# Designing a nanobody against a Magnetofaba australis anti-sigma factor antagonist

The starting design is a nanobody set against a mostly helical face of a putative anti-sigma factor antagonist family protein from Magnetofaba australis. All structures and binding outcomes here are computed, not measured.

Target sequence: MFHEGVPMSGRTDEQDLLCRHMEMDGGRRLHIEASVTFGMLKTLTDFLEAQMEQKKRYEQVTVDLAGAPYLNSFFFGVLLLLREVSAAPVKLMDPNPTTLESLKKAKLDKLFEIGFQS

Starting nanobody: QVQLVEYGGGSVQAGGYLRLSCVASGSTSSIDFRGWYRQAPGKERELVASISSNGYTYYADSVKGRFTISRDNAKNTVYLQMNSLKPEDTAVYYCAASANTGGFNLYWGQGTQVTVSS

Predicted starting complex, target first:
């Protein structure tokens, strides 16, 4: 089940990343897609807060970054939050070179599994 | 265009406490992520705690329950309250901030030494 995000208010003229999320395998896995076409993190962060309140721990969390040309500062916080609902290391799939450099600069690359599918 | 200065480092005995502060100046309205990192001698710099503009916090497992990150937006200041300090907390502590100004921009302070003696 995908949930579309609504753009986060308070930042005039800035482009936000789109995040959609889907629970899979009967709720054991969480998959997230990030894209530039529209973006909103409120739906995702509200969902994660509810899961954390219920102490939900997914067996695996994956984030598909193939559609994201860069990460904004809000998304760094969301990536760290995803670790709180994941029993295994969160997998970040297909970051482009700019995104990968940003993760390394923030020392976040060591907190996640980084993978590529092509 | 963001400058960060850390205050509050020093030497304490094990079991003691310290409060670090990090004052931001410059173009601070675009800061969406603030974090405390530390680097012990011979080790890589690691993320200790962070706070997003939405108030979501992250803590490394080694400091959960002992350290608390907080902020005062009116003063552009982020704090790290460090309780029950251990010798392994000895490190240079760095404040970091990320801004969303048309891309990812990560800024670092110069660091403040924390030394915990047994």
């Amino acid at each position: 089940m995908f949930h579309e995000g609504v753009p986060m208010s308070g930042r005039t003229d800035e482009q936000d990343l789109l995040c959609r999320h889907m629970e899979m395998d009967g709720g054991r896995r969480l998959h997230i897609e990030a894209s530039v076409t529209f973006g909103m993190l409120k739906t995702l962060t509200d969902f994660l807060e509810a899961q954390m309140e219920q102490k939900k721990r997914y067996e695996q969390v994956t984030v598909d970054l193939a559609g994201a040309p860069y990460l904004n500062s809000f998304f760094f916080g969301v990536l760290l939050l995803l670790r709180e609902v994941s029993a295994a290391p969160v997998k970040l799939m297909d970051p482009n070179p700019t995104t990968l450099e940003s993760l390394k600069k923030a020392k976040l690359d060591k907190l996640f599994e980084i993978g590529f599918q092509s | 265009q963001v400058q960060l200065v850390e205050y509050g480092g020093g030497s304490v005995q094990a079991g003691g406490y310290l409060r670090l502060s990090c004052v931001a100046s410059g173009s601070t309205s675009s800061i969406d992520f603030r974090g405390w990192y530390r680097q012990a001698p011979g080790k890589e710099r690691e993320l200790v705690a962070s706070i997003s503009s939405n108030g979501y916090t992250y803590y490394a497992d080694s400091v959960k329950g002992r350290f608390t990150i907080s902020r005062d937006n009116a003063k552009n200041t982020v704090y790290l309250q460090m309780n029950s300090l251990k010798p392994e907390d000895t490190a240079v502590y760095y404040c970091a901030a990320s801004a969303n100004t048309g891309g990812f921009n990560l800024y670092w302070g110069q660091g403040t030494q924390v030394t915990v003696s047994s």

Numbering is sequential along each chain, with no antibody scheme. The binder's CDR1 rests on target Ser73, Phe74 and Leu80, its CDR2 reaches across to target Glu49 and Arg83, and its CDR3 lies against target Asn72, Ser73, Phe76, Ser102 and Ala106. The framework also takes part, including a salt bridge from binder Lys64 to target Glu84.

Each mutant is made from the incumbent, the best design so far, and compared with it. Replacements are always in the binder.

1. Tyr58 to Asp, Ala99 to Glu and Phe104 to Tyr. Tyr58 packs on target Leu80 and hydrogen-bonds to Arg83, Ala99's backbone bonds to target Ser73, and Phe104 lies against target Phe76, Ser102 and Ala106. The mutant is predicted to be a far poorer binder than the incumbent. No reliable pose emerges. Added polarity at two packing sites may be responsible, but the replacements cannot be separated.

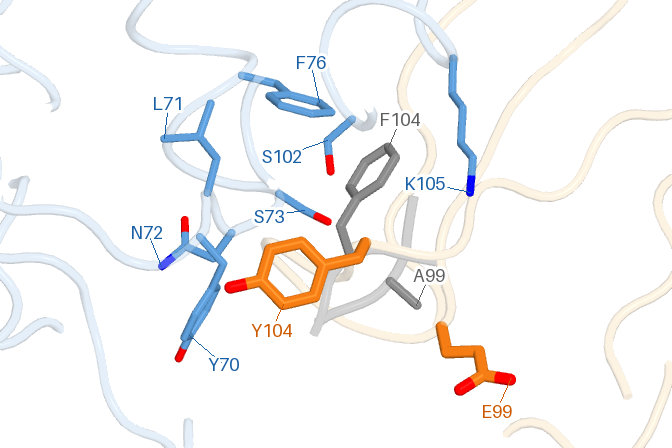
Phe104 to Tyr and Ala99 to Glu, overlaid on the earlier pose near target Asn72, Ser73 and Phe76, with old side chains gray, new ones orange and target residues blue. The close-ups each come from a single predicted structure, whose polar contacts are dashed; the text goes by what most predictions agree on, which may be fewer bonds.

2. Tyr56 to Phe, Ser98 to Leu and Phe104 to Ile. Tyr56 hydrogen-bonds to target Thr45 and Glu49 and packs on Leu81, Ser98 bonds to target Ser73, and Phe104 sits as before. Owing to these replacements, the modelled complex weakens sharply and has no dependable pose. Two hydroxyls and an aromatic ring disappear together, and any of these losses could matter.

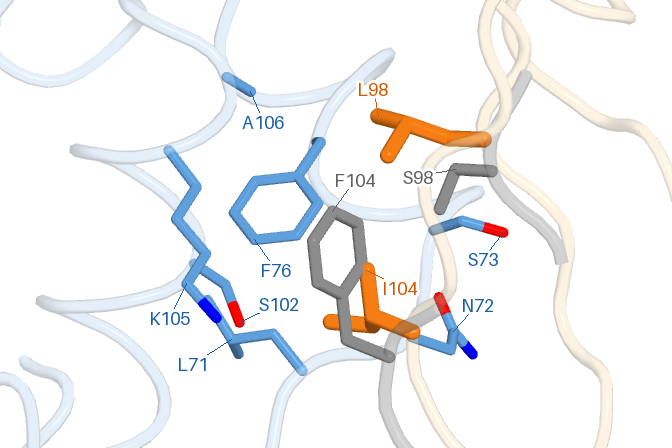
Phe104 to Ile and Ser98 to Leu, near target Ser73, Phe76 and Ala106.

3. Tyr58 to Gln and Phe104 to Ser. The original rings cover target Leu80 and Phe76, respectively. Introduced into the binder, the pair gives a predicted affinity that is severely compromised. The mutant cannot be placed with confidence, plausibly because polar side chains are poor substitutes on these hydrophobic surfaces.

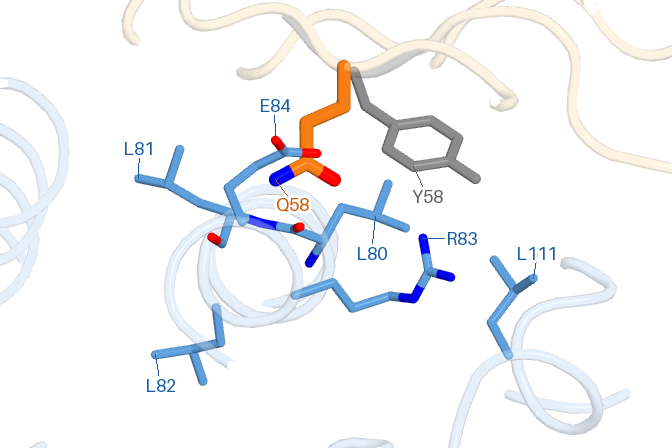
Tyr58 to Gln, overlaid on the earlier pose near target Leu80, Arg83 and Glu84.

4. Ser50 to Asn and Ser53 to Gly, in CDR2. The serines only graze target Leu80 and Phe74, respectively. The mutant is predicted to bind on par with the incumbent. Asn50 packs on Leu80 while Gly53 has no lasting contact, apparently a trade of little consequence. Neither is kept.

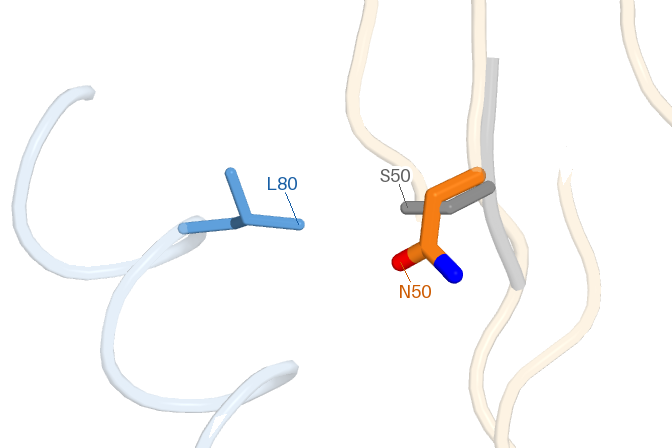
Ser50 to Asn, beside target Leu80.

5. Tyr58 to Asp and Phe104 to Leu. Tyr58 touches target Leu80 and Arg83, and Phe104 the patch around target Phe76. With these replacements, the modelled complex weakens greatly and its pose is unresolved. Leucine preserves hydrophobicity, so the cause may be its shape, the charge on Asp58, or both.

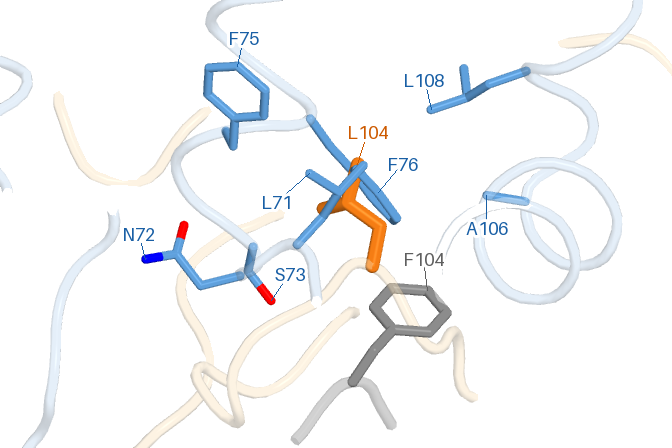
Phe104 to Leu, overlaid on the earlier pose near target Phe76, Ala106 and Leu108.

6. Ser30 to Gln and Tyr58 to Ile. Ser30 in CDR1 has no regular partner, while Tyr58 meets target Leu80 and Arg83. Predicted affinity is compromised, and no trustworthy pose is found. Ile58 is the likelier cause, since it offers neither a flat ring nor a side-chain hydrogen bond.

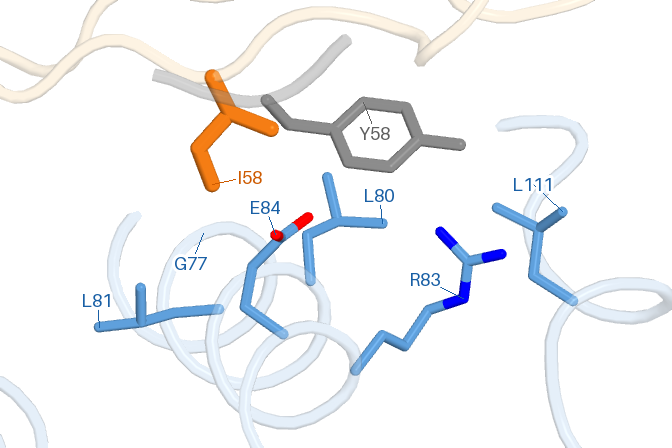
Tyr58 to Ile, near target Leu80, Arg83 and Glu84.

7. Ser30 to Asp and Asp32 to Leu. Ser30 stays clear of the target, whereas Asp32 packs on target Ser73 and Phe74. The mutant is predicted to be a poorer binder, with an uncertain pose. A polar group may be needed beside Ser73, although the new charge at binder position 30 could also contribute.

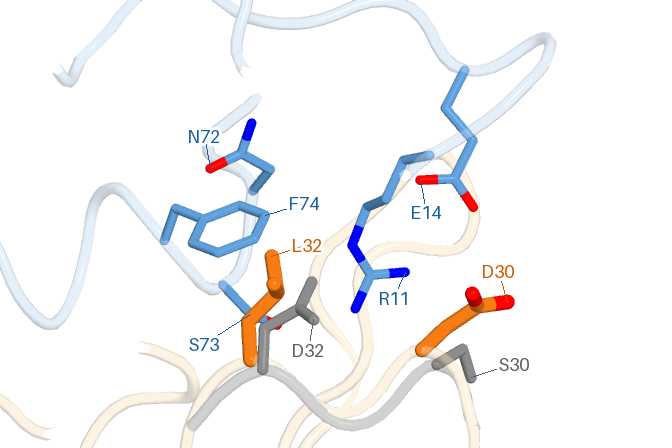
Asp32 to Leu and Ser30 to Asp, overlaid on the earlier pose near target Arg11, Glu14, Ser73 and Phe74.

8. Gly103 to Pro. This CDR3 glycine makes no persistent contact. Owing to the replacement, the modelled complex strengthens. Pro103 packs on target Tyr70 and Thr98, and binder Phe104 gains backbone hydrogen bonds to target Leu71 and Ser102, plus packing on Asn72. Proline probably both supplies surface and holds the loop in a shape that presents its neighbor's backbone. This mutant becomes the incumbent.

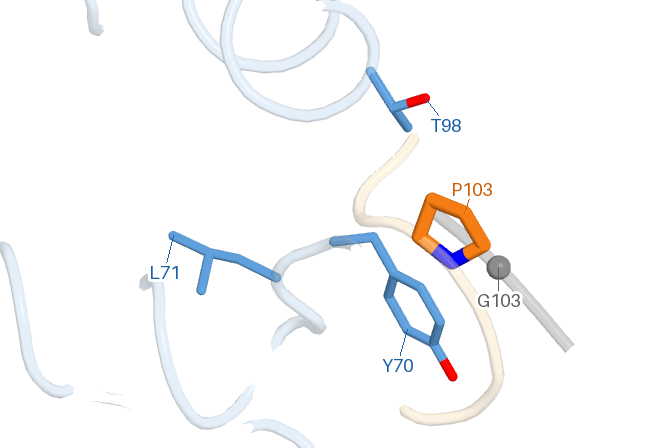
Gly103 to Pro, near target Tyr70, Leu71 and Thr98.

9. Tyr58 to Arg. In the incumbent, Tyr58 packs on target Leu80 and Leu111. Introduced alone, arginine gives a predicted affinity that is badly compromised, and no credible pose remains. The position evidently matters in its own right. A flexible cation likely covers the leucines poorly and may be repelled by target Arg83.

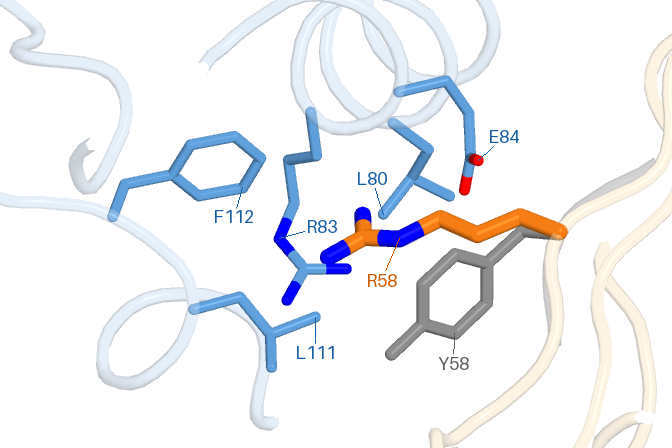
Tyr58 to Arg, overlaid on the earlier pose near target Leu80, Arg83 and Leu111.

10. Gly102 to Leu. The glycine brushes target Tyr70, Leu71 and Asn72. The mutant is expected to bind more poorly than the incumbent. Leu102 packs on Tyr70 and binder Asn100 gains contacts with Asn72, but Pro103 leaves Tyr70, and Phe104 loses its Leu71 backbone bond and Asn72 packing. The added bulk seems to displace the loop.

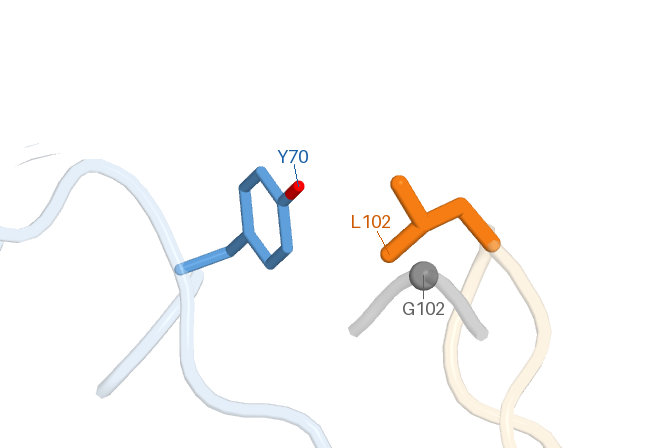
Gly102 to Leu, beside target Tyr70.

11. Tyr56 to Lys and Leu106 to Ile. Tyr56 packs on target Thr45, Glu49 and Leu81 and bonds to Glu49; Leu106 touches target Ala106. With this pair, the modelled complex weakens. Lys56 forms a salt bridge with Glu49 but gives up Thr45 and Leu81. Ile106 adds target Lys105, and binder Arg45 reaches target Lys107. These gains probably fail to repay the lost ring packing.

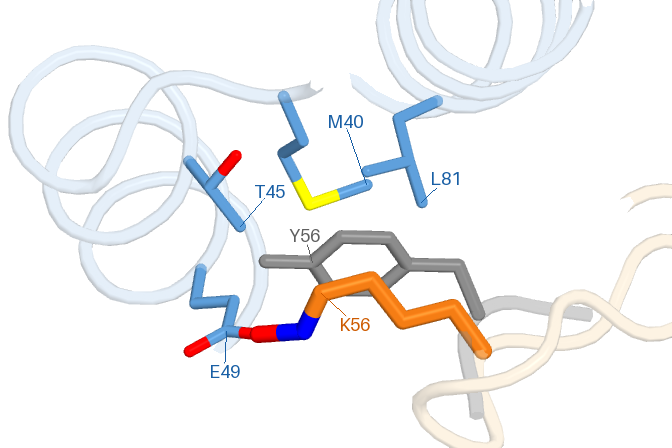
Tyr56 to Lys, near target Thr45, Glu49 and Leu81.

12. Ser52 to Ile and Ser98 to Gly. Ser52 has no stable contact, and Ser98 now only skims target Ser73. Together they give a predicted affinity that is improved. Ile52 packs on target Phe74 and Gly77, binder Asn54 also meets Phe74, and Gly98 remains marginal. Isoleucine plausibly fills the space over Gly77, which has no side chain, though its effect is not isolated. Both replacements carry forward.

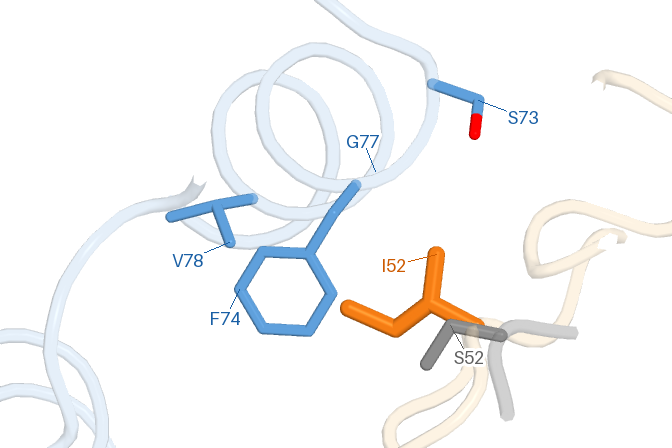
Ser52 to Ile, near target Phe74, Gly77 and Val78.

13. Asn54 to Gly. Asn54 packs on target Phe74. The mutant is predicted to be about as good a binder as the incumbent. That contact disappears, as does a hydrogen bond from binder Asp32 to the Phe74 backbone, suggesting that neither is essential here. The incumbent stays.

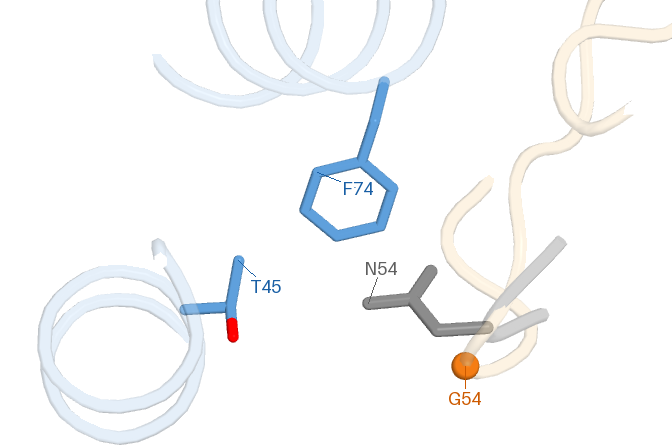
Asn54 to Gly, near target Thr45 and Phe74.

14. Phe33 to Trp, Asn54 to Gly and Leu106 to Pro. Phe33 lightly touches target Ser73, Gly77 and Leu80, Asn54 rests on target Phe74, and Leu106 on target Ala106. Owing to these replacements, the modelled complex strengthens. Trp33 packs on Ser73, Pro106 on target Lys105 and Ala106, and binder Ser53 on Phe74. Gly54 makes no contact, Asp32 loses its Phe74 backbone bond, and Phe104 stops packing on target Ser102. Since Gly54 alone was neutral, the gain probably involves Trp33 or Pro106. All three enter the incumbent.

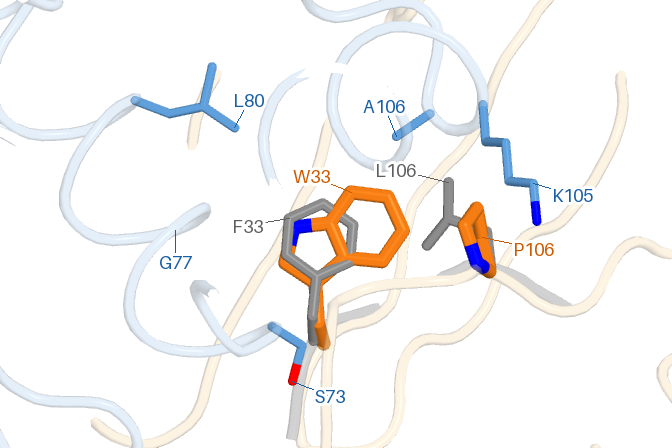
Phe33 to Trp and Leu106 to Pro, near target Ser73, Leu80, Lys105 and Ala106.

15. Asn100 to Thr and Pro103 to Phe. Asn100's backbone bonds to target Asn72, and Pro103 packs on target Tyr70 and Thr98. The pair gives a predicted affinity that is compromised. Both positions keep their partners, although binder Asp32 loses a hydrogen bond to target Ser73. The contacts explain little; losing proline's rigidity is one possibility.

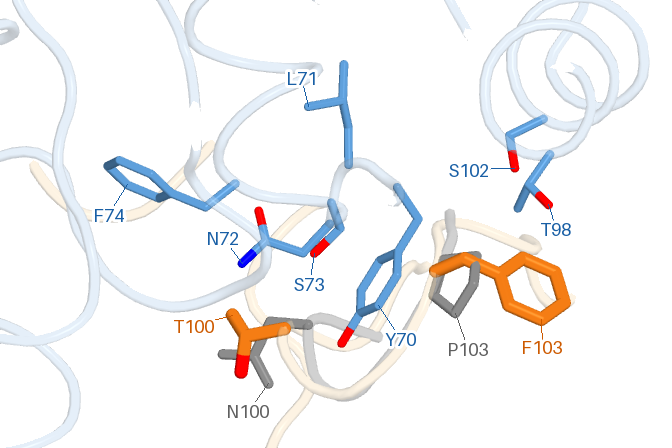
Pro103 to Phe and Asn100 to Thr, near target Tyr70, Asn72 and Thr98.

16. Gly98 to Asn. Gly98 sits at the edge of contact with target Ser73. The mutant is predicted to be a poorer binder. Asn98 hydrogen-bonds to Ser73, but binder Ala99 and Asn100 lose their backbone bonds to target Ser73 and Asn72, and Ser53 leaves target Phe74. The larger side chain likely pushes the loop out of register.

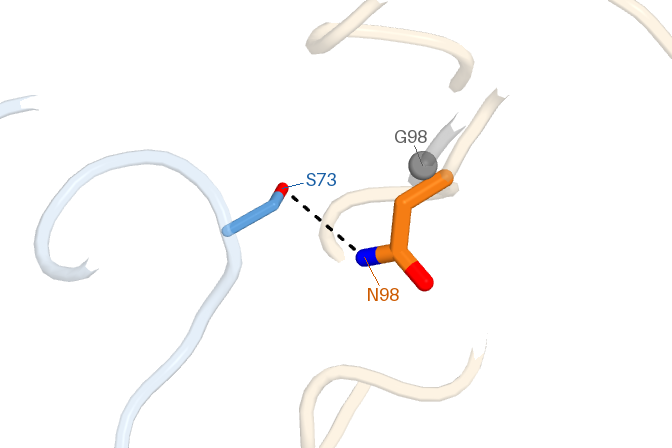
Gly98 to Asn, beside target Ser73.

17. Ser50 to Thr, Ser53 to Asp and Gly102 to Ala. Ser50 grazes target Leu80, Ser53 packs on target Phe74, and Gly102 skims target Tyr70, Leu71 and Asn72. With these replacements, the modelled complex weakens. Thr50, Asp53 and Ala102 pack on Leu80, Phe74 and Tyr70, respectively, and binder Phe104 regains target Ser102, but Asn100 loses its backbone bond to Asn72. Ala102 may disturb the loop as leucine did, though it is not tested alone.

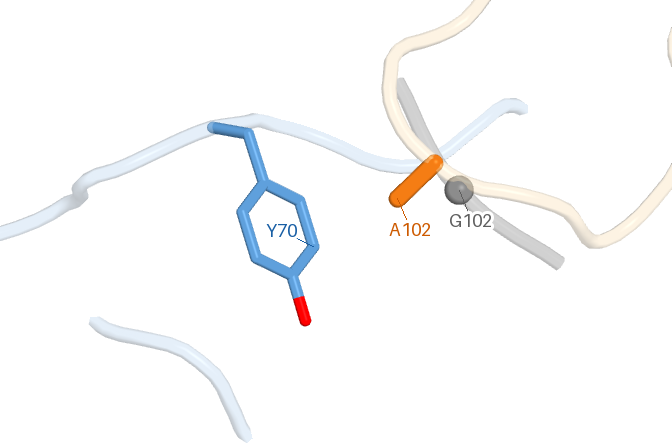
Gly102 to Ala, beside target Tyr70.

18. Trp33 to Phe and Tyr58 to His. Trp33 packs on target Ser73; Tyr58 packs on target Leu80 and bonds to Arg83. The pair gives a predicted affinity that is improved. The restored Phe33 covers target Ser73, Gly77 and Leu80. His58 packs on Leu80 and Arg83 and hydrogen-bonds to target Arg83, Glu84 and the Leu80 backbone. Binder Asp32 recovers its Phe74 backbone bond, and Trp108 meets target Lys107. Unlike the earlier substitutes, histidine retains an aromatic ring with polar atoms, which may suit this mixed surface, although Phe33 could share the credit. Both are kept.

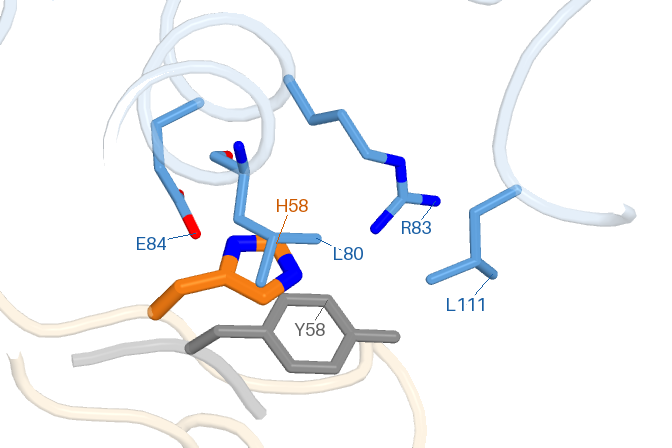
Tyr58 to His, near target Leu80, Arg83, Glu84 and Leu111.

19. Ile52 to Phe. Ile52 packs on target Phe74 and Gly77. The mutant is expected to bind more poorly than the incumbent. Phe52 additionally reaches target Val78 and Leu81, but binder Asp32 loses its Phe74 backbone bond. That bond was dispensable earlier, so crowding by the ring may be the underlying problem. Ile52 stays.

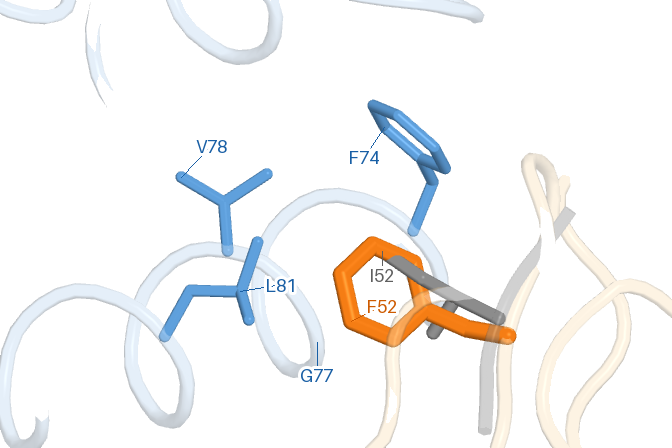
Ile52 to Phe, near target Phe74, Gly77, Val78 and Leu81.

The best design overall is mutant 18, which has a confidently modelled interface and is predicted to bind far better than the start. It carries Ile52, Gly54, His58, Gly98, Pro103 and Pro106.

Final nanobody: QVQLVEYGGGSVQAGGYLRLSCVASGSTSSIDFRGWYRQAPGKERELVASIISGGYTHYADSVKGRFTISRDNAKNTVYLQMNSLKPEDTAVYYCAAGANTGPFNPYWGQGTQVTVSS

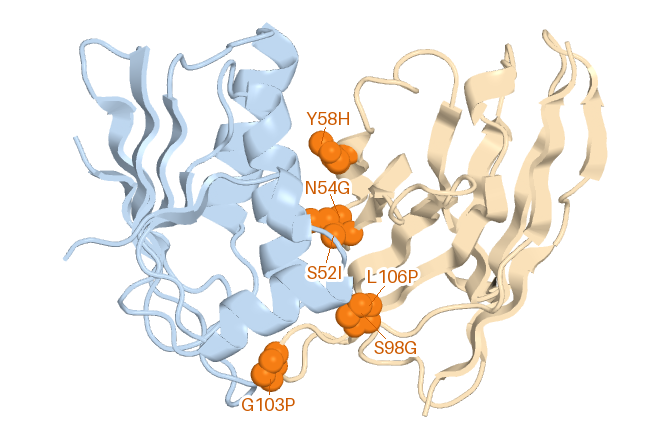
The whole final complex, with the target pale blue, the binder pale orange and side chains that differ from the start as orange spheres.

Along the target helix from Ser73 to Glu84, the predictions favor fitted hydrophobic packing with polar groups at the edges. Binder Phe33 and the medium-sized Ile52 cover target Gly77 and its neighbors, Asp32 bonds to target Ser73 and Phe74, and Tyr56 spans target Thr45, Glu49 and Leu81. Binder position 58, over target Leu80 and Arg83, does best with an aromatic ring that can hydrogen-bond, histidine or tyrosine. Framework Tyr37 and Leu47 add packing, while Glu44 and Lys64 pair with target Lys110 and Glu84.

In CDR3, the predictions favor a loop whose backbone can bond to target Leu71, Asn72 and Ser73. That means glycine at binder positions 98 and 102, proline at 103 against target Tyr70 and Thr98, and probably proline at 106. Phe104 on target Phe76 and Ala106 appears worth keeping, although it is never replaced alone. They disfavor charged or nonaromatic residues at binder positions 56 and 58, a ring at 52, and added bulk in CDR3 that gains a side-chain contact at the cost of backbone hydrogen bonds.